# Nanobody mutations against a phage ABA sandwich domain-containing protein

The target is a bacterial phage ABA sandwich domain-containing protein.

Target sequence: MPTQLYSMIMRDGSRHFGGLPQTRLWYDIRDHTEKLAGAKLTGFVTDHVTEAWIDFEYRGYKFSINDQYGEYWFFVEDPTCPDEILAQVLAHYSLLLEGERDGQ

Starting nanobody, numbered sequentially along the chain: QVQLVESGGGSVQAGGSLRLSCAASGSLDDNAAMGWYRQAPGKQRELVAAIIGVDYTNYADFVKGRFTISRDNAKNTVYLQMNSLKPEDTAVYYCKATESFIRERASEYSYWGQGTQVTVSS

Predicted structure:
């Protein structure tokens, strides 16, 4: 499972560090956040149609996930967050999103 | 403020082709994400295809191989070439665009067109 971190800095100073395919609905992503040991879900907002935003805290850093254009995009508010922590977050969600599945 | 105008919808028989266009008015940079969604009556709006940045494309599983998304940055226009159309493709097709480098909730930085009807008869 390849885990490559992006170093893209957003207009608000946060870092976009990864993207994963949208193979599951937002509700599965929200629930999976609570399975990451030490993570705390801090926000979930959706229009129940095409967009959702998930906020959580992990290891003292604030993270966001939104869905854009068929992917879940991962952000950390503090761009100095160590890459090790970013990789842990992506690996956690990759188990859900890039795991084995039947065709859709 | 950006406005998106879709065109190219219409009625075709199954097996036919249509090419949708979505022209953006206003300032979108060349790295903006653009894409097509569709909504059939009584169903949720779903992604069809997206083009992000220069050459990254993403297709929903149900349309891969039949549709091709492309972009003409000089015209701020995205296209959806739809081939081998099926009655199940009948829907209103919406264009979406999102400004580059945005993390916050996208409603202020994402734009939707008003939609164009595609009808595929058997």
């Amino acid at each position: 499972m390849p885990t490559q971190l992006y170093s893209m800095i957003m207009r608000d100073g946060s870092r976009h560090f990864g993207g994963l395919p949208q193979t599951r609905l937002w509700y599965d992503i929200r629930d999976h956040t609570e399975k990451l040991a030490g993570a705390k879900l801090t926000g979930f907002v959706t229009d129940h149609v095409t967009e959702a935003w998930i906020d959580f805290e992990y290891r003292g850093y604030k993270f966001s996930i939104n869905d854009q254009y068929g992917e879940y995009w991962f952000f950390v508010e503090d761009p100095t967050c160590p890459d090790e922590i970013l990789a842990q977050v992506l690996a956690h969600y990759s188990l859900l999103l890039e795991g084995e599945r039947d065709g859709q | 403020q950006v406005q998106l105008v879709e065109s190219g919808g219409g009625s075709v028989q199954a097996g036919g082709s249509l090419r949708l266009s979505c022209a953006a008015s206003g300032s979108l940079d060349d790295n903006a994400a653009m894409g097509w969604y569709r909504q059939a009556p009584g169903k949720q709006r779903e992604l069809v295809a997206a083009i992000i940045g220069v050459d990254y494309t993403n297709y929903a599983d149900f349309v891969k191989g039949r549709f091709t998304i492309s972009r003409d940055n000089a015209k701020n226009t995205v296209y959806l070439q739809m081939n081998s159309l099926k009655p199940e493709d009948t829907a209103v097709y919406y264009c979406k665009a999102t400004e580059s480098f945005i993390r916050e909730r996208a409603s202020e930085y994402s734009y939707w067109g008003q939609g164009t009807q595609v009808t595929v008869s058997s």

All structures and binding changes here are computational predictions, not experimental observations.

## 1. T98Y+Y109W

Per the model, binding after T98Y+Y109W drops relative to the parent, here the starting nanobody. In the binder's CDR3, Thr98 hydrogen-bonds to target Tyr69 and rests against it, while Tyr109 only grazes target Arg11. The variant cannot be placed reliably on the target. A tyrosine at 98 may be too bulky, but either mutation could be responsible.

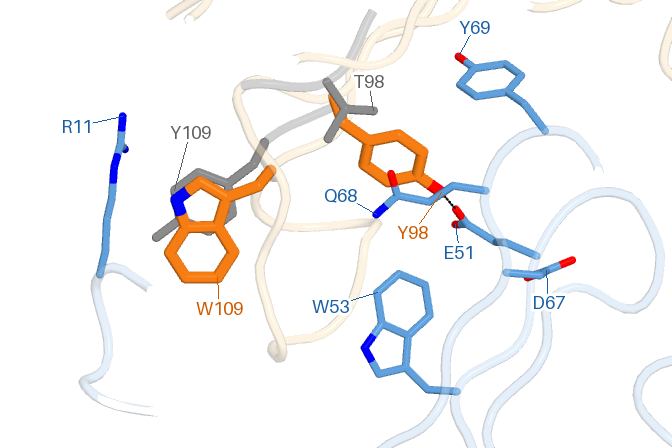
T98Y+Y109W near target Arg11, Gln68 and Tyr69, with old side chains gray, new ones orange and target residues blue. Dashes in these pictures mark polar contacts in a single prediction; the text follows the consensus of the predictions, so the two can differ.

## 2. E99S+I102Y

For the E99S+I102Y design, predicted binding deteriorates. The parent's Glu99, in CDR3, forms a salt bridge with target Arg11, and its Ile102 brushes target Met10 and Phe75. Serine cannot supply that negative charge, a plausible cost, although the mutations are not separated and the new binding geometry is uncertain.

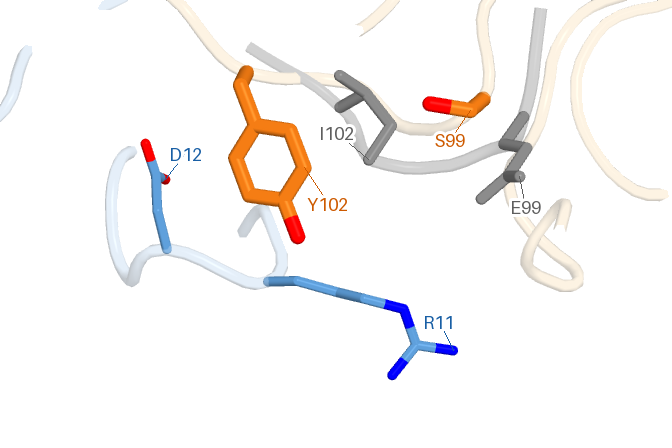
E99S+I102Y beside target Arg11 and Asp12.

## 3. D29Y+I102G

D29Y+I102G leaves the binder's modelled hold on the target tighter than the parent's. In CDR1, Asp29 hardly reaches target Arg11, whereas Tyr29 lies along target Ile9, Met10 and Arg11 and hydrogen-bonds to the Ile9 backbone. Binder Gly102 makes only glancing contacts, and binder Asn58 gains packing against target Glu71. The benefit could come from the added ring, a more flexible CDR3, or both. This design becomes the parent.

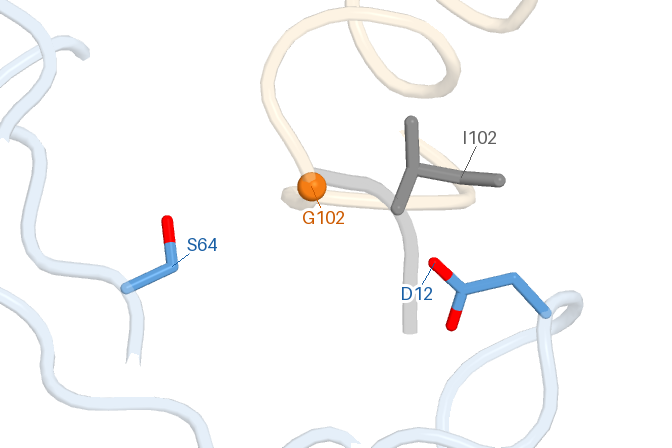
I102G near target Asp12 and Ser64, with the old binder superimposed on the new pose.

## 4. Y29S+Y56R

Y29S+Y56R seems to leave predicted affinity intact. Binder Ser29 gives up the tyrosine's contacts. In CDR2, Tyr56 packs against target Tyr6, Glu71 and Trp73 and hydrogen-bonds to Glu71; its replacement forms a salt bridge with Glu71 and hydrogen bonds with target Tyr6 and His16. The binder shifts on the target, and gains and losses appear to cancel. The parent is kept.

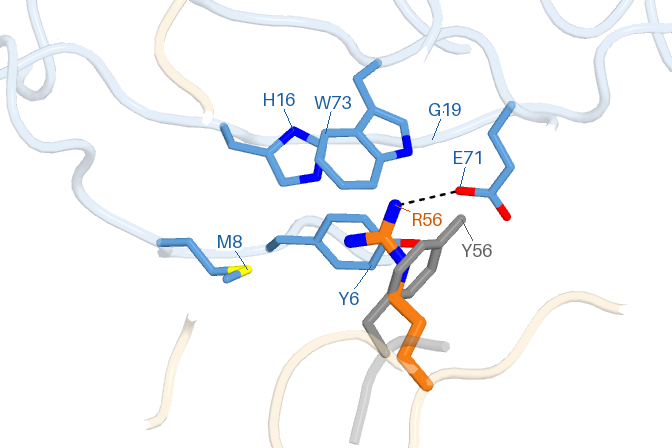
Y56R among target Tyr6, His16, Glu71 and Trp73.

## 5. R103K+S110I

R103K+S110I neither helps nor hurts computed binding. The salt bridge from CDR3 Arg103 to target Asp55 gives way to simple packing by lysine, and binder position 110 stays at the fringe, near target Gln68. That salt bridge therefore looks dispensable here. Neither mutation is carried forward.

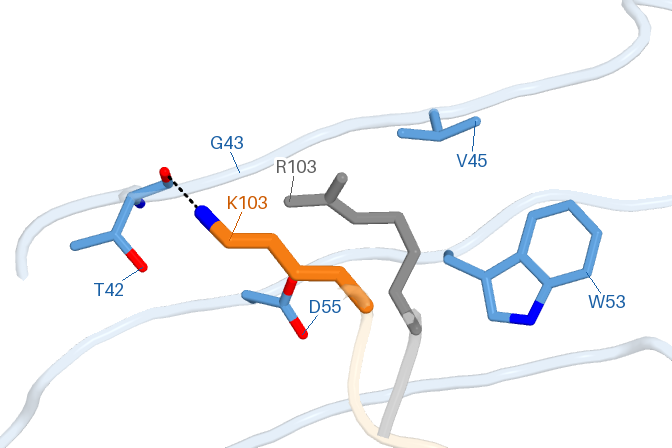
R103K near target Val45, Trp53 and Asp55.

## 6. Y29S+A50G

Per the model, Y29S+A50G moves binding downward from the parent, and no dependable placement emerges. The binder loses both the Tyr29 ring that covers target Ile9 to Arg11 and the CDR2 Ala50 methyl group that meets target Tyr69. Y29S is tolerated in design 4, but Arg56 may compensate there, so the loss cannot be assigned to A50G alone.

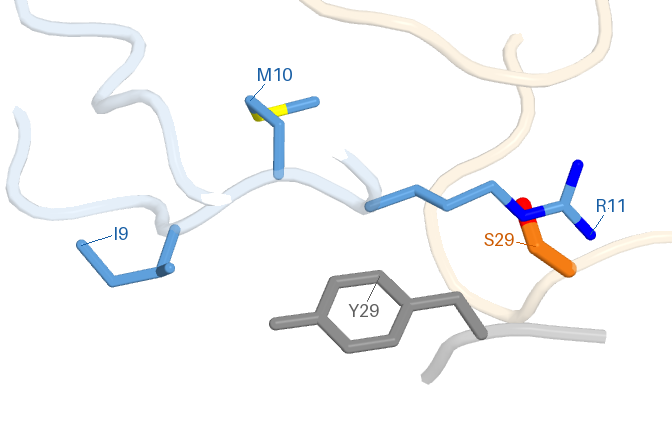
Y29S beside target Ile9, Met10 and Arg11.

## 7. V54E

For the V54E design, binding is predicted to persist unchanged. Neither valine nor glutamate at this CDR2 position makes lasting contact with the target, which probably explains why a new charge is tolerated. A backbone hydrogen bond from binder Ser27 to target Arg11 disappears without evident cost. The parent stays.

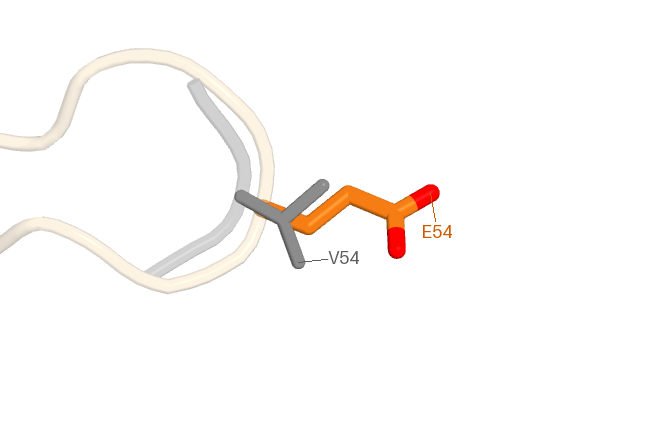
V54E, with no target residue close enough to be drawn.

## 8. T98S+G102S

T98S+G102S leaves the binder's predicted hold as it was, and is not adopted. Binder Ser98 preserves threonine's hydrogen bonds and packing with target Tyr69, suggesting that the methyl group matters little. Binder Ser102, like glycine, only skims target Asp12 and Trp53.

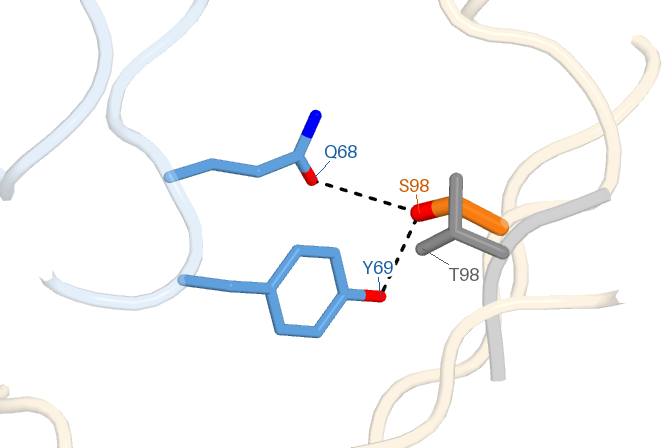
T98S next to target Gln68 and Tyr69.

## 9. I52S+E99F

I52S+E99F seems to diminish predicted affinity sharply. The parent's Ile52, in CDR2, sits against target Met10, His16 and Trp73, while its Glu99 holds target Arg11 through a salt bridge, packing and a hydrogen bond between backbones. The variant has no trustworthy bound structure. Removing a hydrophobic contact and a charge pair together probably undermines two anchors at once.

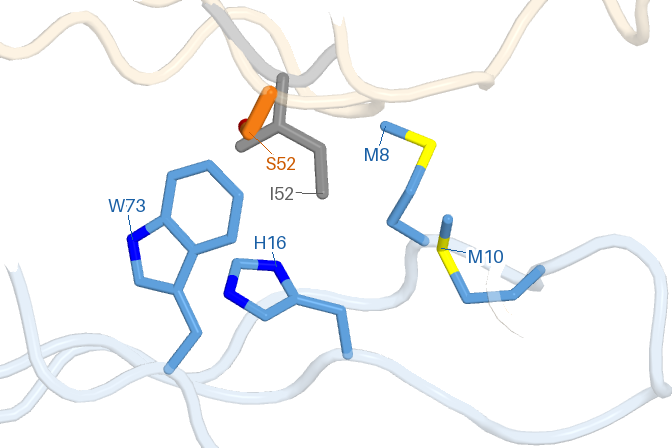
I52S near target Met8, Met10, His16 and Trp73, with the variant superimposed on the parent's pose.

## 10. G53S+N58V

Evaluated computationally, G53S+N58V hurts binding. In the parent's CDR2, Gly53 scarcely meets target Met8, while Asn58 hydrogen-bonds to the backbone of target Tyr69 and leans on target Glu71. Valine's side chain cannot make that bond, and replacing glycine may strain the loop. Both explanations are tentative because the variant's position on the target is unresolved.

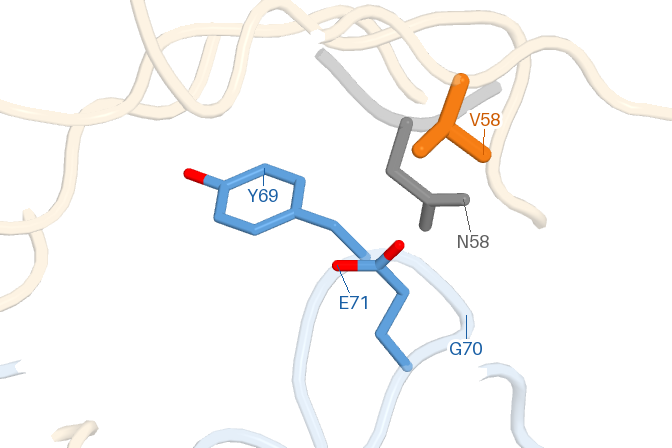
N58V beside target Tyr69, Gly70 and Glu71.

## 11. Y56F+F101M

Per the model, binding after Y56F+F101M falls below the parent's. CDR3 Phe101 nestles among target Met10, Asn66, Tyr69, Trp73 and Phe75, whereas methionine lies against target Arg11 and Asp12 in a shifted complex. Binder Phe56 lacks the hydroxyl for bonding to target Glu71 and contacts target Gln4 and Tyr6. Taking a ring out of the aromatic cluster is a plausible cause, though the lost hydroxyl may contribute.

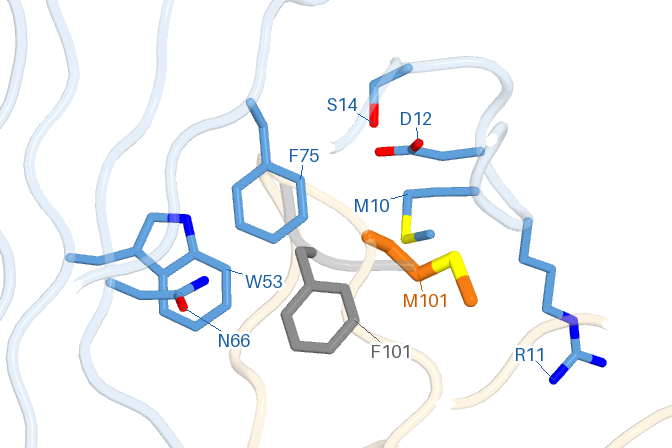
F101M with target Met10, Arg11, Asp12, Asn66 and Phe75.

## 12. E99I+R105K

For the E99I+R105K design, predicted binding deteriorates greatly, and the complex cannot be modelled with confidence. Binder Arg105 has no stable target contact in the parent, so suspicion falls on E99I, which removes the charge paired with target Arg11. All three designs that replace binder Glu99 fare worse, although each carries a second mutation.

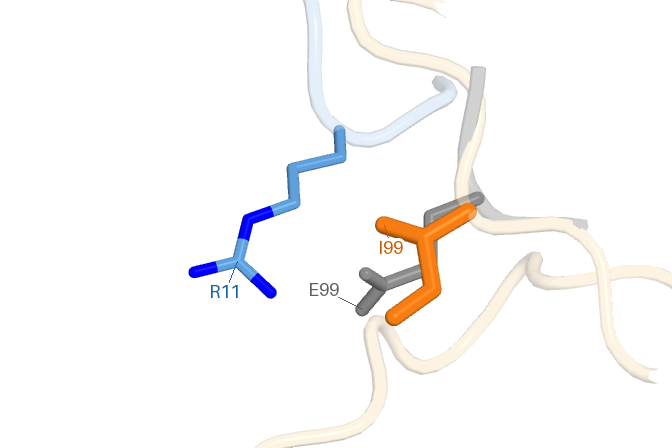
E99I beside target Arg11, with the variant superimposed on the parent's pose.

## 13. V54E+G102M

V54E+G102M tightens the binder's modelled hold relative to the parent. Where CDR3 Gly102 makes only faint contact, Met102 reaches target Ser14, Ser64 and Glu77. Binder Glu54 still has no steady partner and is neutral alone in design 7, so methionine likely supplies the gain, its flexible chain covering surface that glycine cannot. Both mutations enter the new parent.

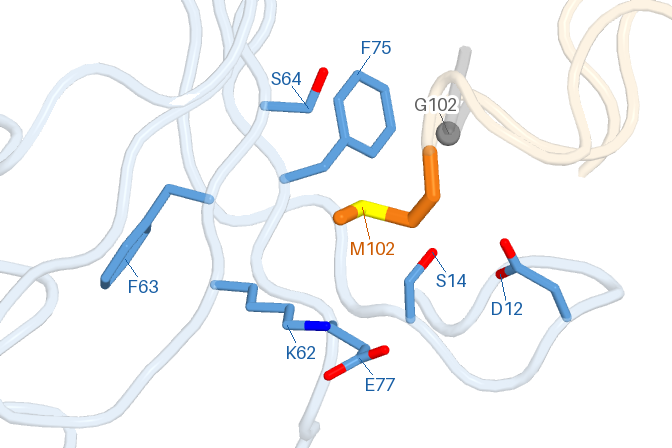
G102M among target Ser14, Ser64, Phe75 and Glu77.

## 14. M34G

M34G appears to leave computed affinity intact. Methionine and glycine at this CDR1 position both have minimal contact with target Tyr69. Nearby, binder Tyr29 lets go of target Ile9 and Met10, while binder Asn31 picks up target Met10 and Arg11. The loop seems to trade one set of contacts for a comparable one, and the parent is retained.

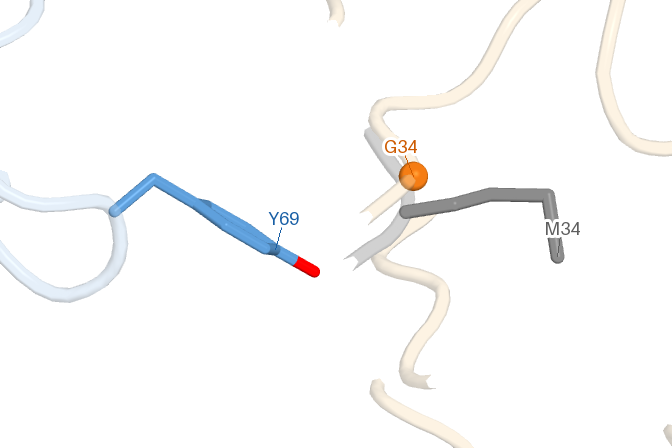
M34G near target Tyr69.

## 15. I52L

In the model's evaluation, I52L neither helps nor hurts binding. Binder Leu52 keeps isoleucine's packing against target His16 and Trp73 but loses target Met10. This patch apparently accepts a differently branched hydrophobic side chain of the same size. The parent keeps Ile52.

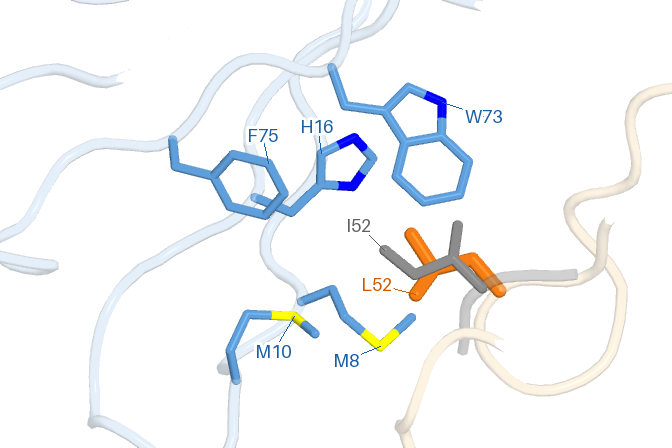
I52L among target Met10, His16 and Trp73.

## 16. S100Y

Per the model, binding after S100Y moves neither up nor down. CDR3 Ser100 touches target Asp12 and hydrogen-bonds to it. Tyrosine drops that bond and spreads over target Arg11 and Asp12, while binder Glu99 loses its backbone bond to Arg11. The extra packing may just offset the lost bonds, and the mutation is not kept.

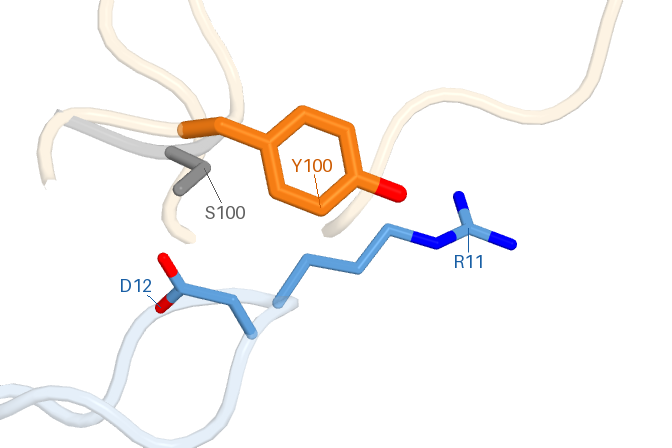
S100Y beside target Arg11 and Asp12.

## 17. Y29S+Y56R

For Y29S+Y56R on the current parent, predicted binding improves. Binder Ser29 retains only a trace of the tyrosine's contact with target Arg11. Binder Arg56 gives up Tyr56's contacts with target Glu71 and Trp73, keeps packing against target Tyr6, and hydrogen-bonds to Tyr6 and target His16. The same pair is neutral in design 4, before V54E+G102M, so the background seems to matter; the contacts do not explain how. This design becomes the parent.

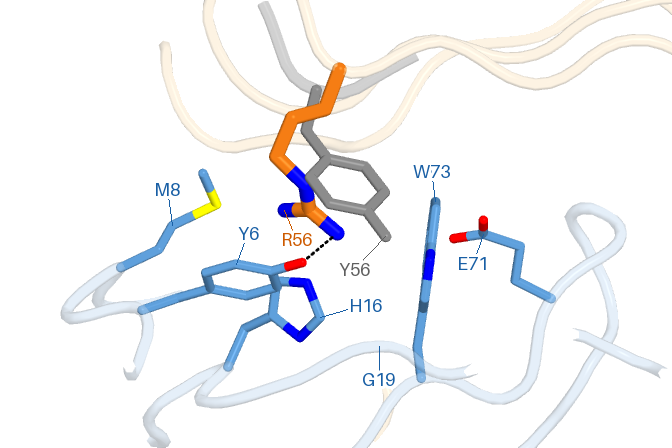
Y56R with target Tyr6, His16, Glu71 and Trp73.

## 18. S100D

S100D leaves the binder's predicted hold looser than the parent's. Binder Asp100 exchanges serine's contacts with target Asp12 for packing against target Met10 and Arg11, with a salt bridge to Arg11 and a hydrogen bond to its backbone. Other contacts form, but binder Ser27 and Tyr37 lose hydrogen bonds to target Arg11 and Gln68, respectively. Repulsion from target Asp12 may drive a rearrangement that costs more than the salt bridge returns.

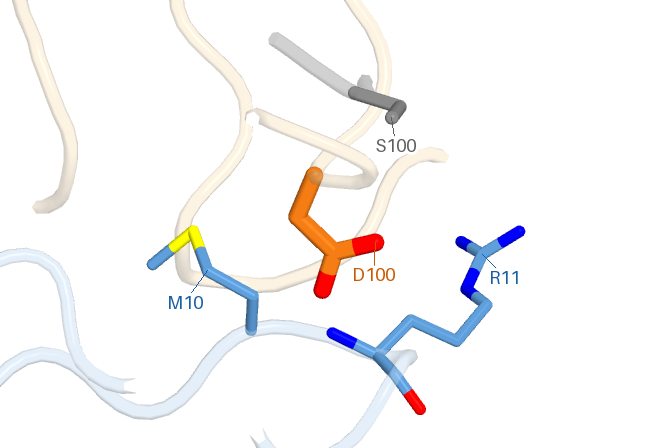
S100D near target Met10 and Arg11, with the old binder superimposed on the new pose.

## 19. S100A

S100A seems to enhance predicted affinity. Binder Ala100 still rests on target Asp12, without serine's hydrogen bond, and binder Phe101 loses a backbone bond to target Ser64. In return, binder Met102, Arg103 and Tyr109 gain packing against target Phe63, Asp55 and Asp12, respectively. A small nonpolar residue may let the rest of CDR3 settle more closely. The mutation is carried forward.

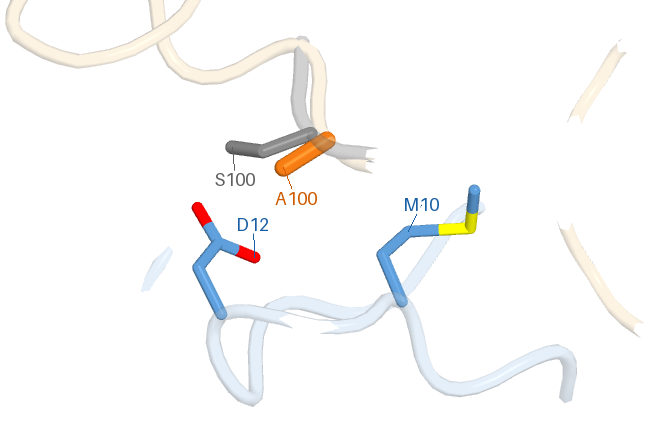
S100A beside target Met10 and Asp12.

## What the predictions favor

Design 19 is the best overall and differs from the start by D29S+V54E+Y56R+S100A+I102M. It is predicted to bind far better than the starting nanobody, with moderate confidence in the modelled interface.

Final sequence: QVQLVESGGGSVQAGGSLRLSCAASGSLSDNAAMGWYRQAPGKQRELVAAIIGEDRTNYADFVKGRFTISRDNAKNTVYLQMNSLKPEDTAVYYCKATEAFMRERASEYSYWGQGTQVTVSS

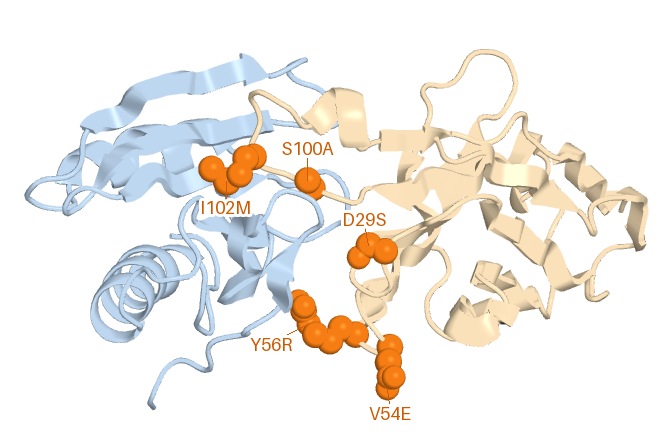
The whole final complex, with the target pale blue, the binder pale orange and side chains that differ from the start as orange spheres.

The predictions favor a binder that surrounds target Tyr69 and covers the hydrophobic surface around target Trp73. Binder Ala33, Leu47, Ala50, Lys96, Thr98 and Phe101 all meet Tyr69, and Phe101 also reaches target Met10, Trp73 and Phe75. On the binder, this suggests an aromatic ring at 101, threonine or serine at 98, and isoleucine or leucine at 52.

Around that core, the favored polar contacts run from binder Glu99 to target Arg11 and from binder Asn58 to the backbone of target Tyr69 and Gly70. Binder Arg56, bonding to target Tyr6 and His16, is favored together with binder Ser29, but only once V54E+G102M is present. The clearest individual gains lie in CDR3, with methionine at 102 and alanine at 100. Binder positions 34, 54 and 110 tolerate the changes tried.

The predictions argue against aspartate at binder position 100, despite its salt bridge. They also discourage replacing the binder's Glu99 or Phe101, putting a bulky ring at 98, shrinking 50 or 52, and removing the amide at 58, although those warnings all rest on paired mutations.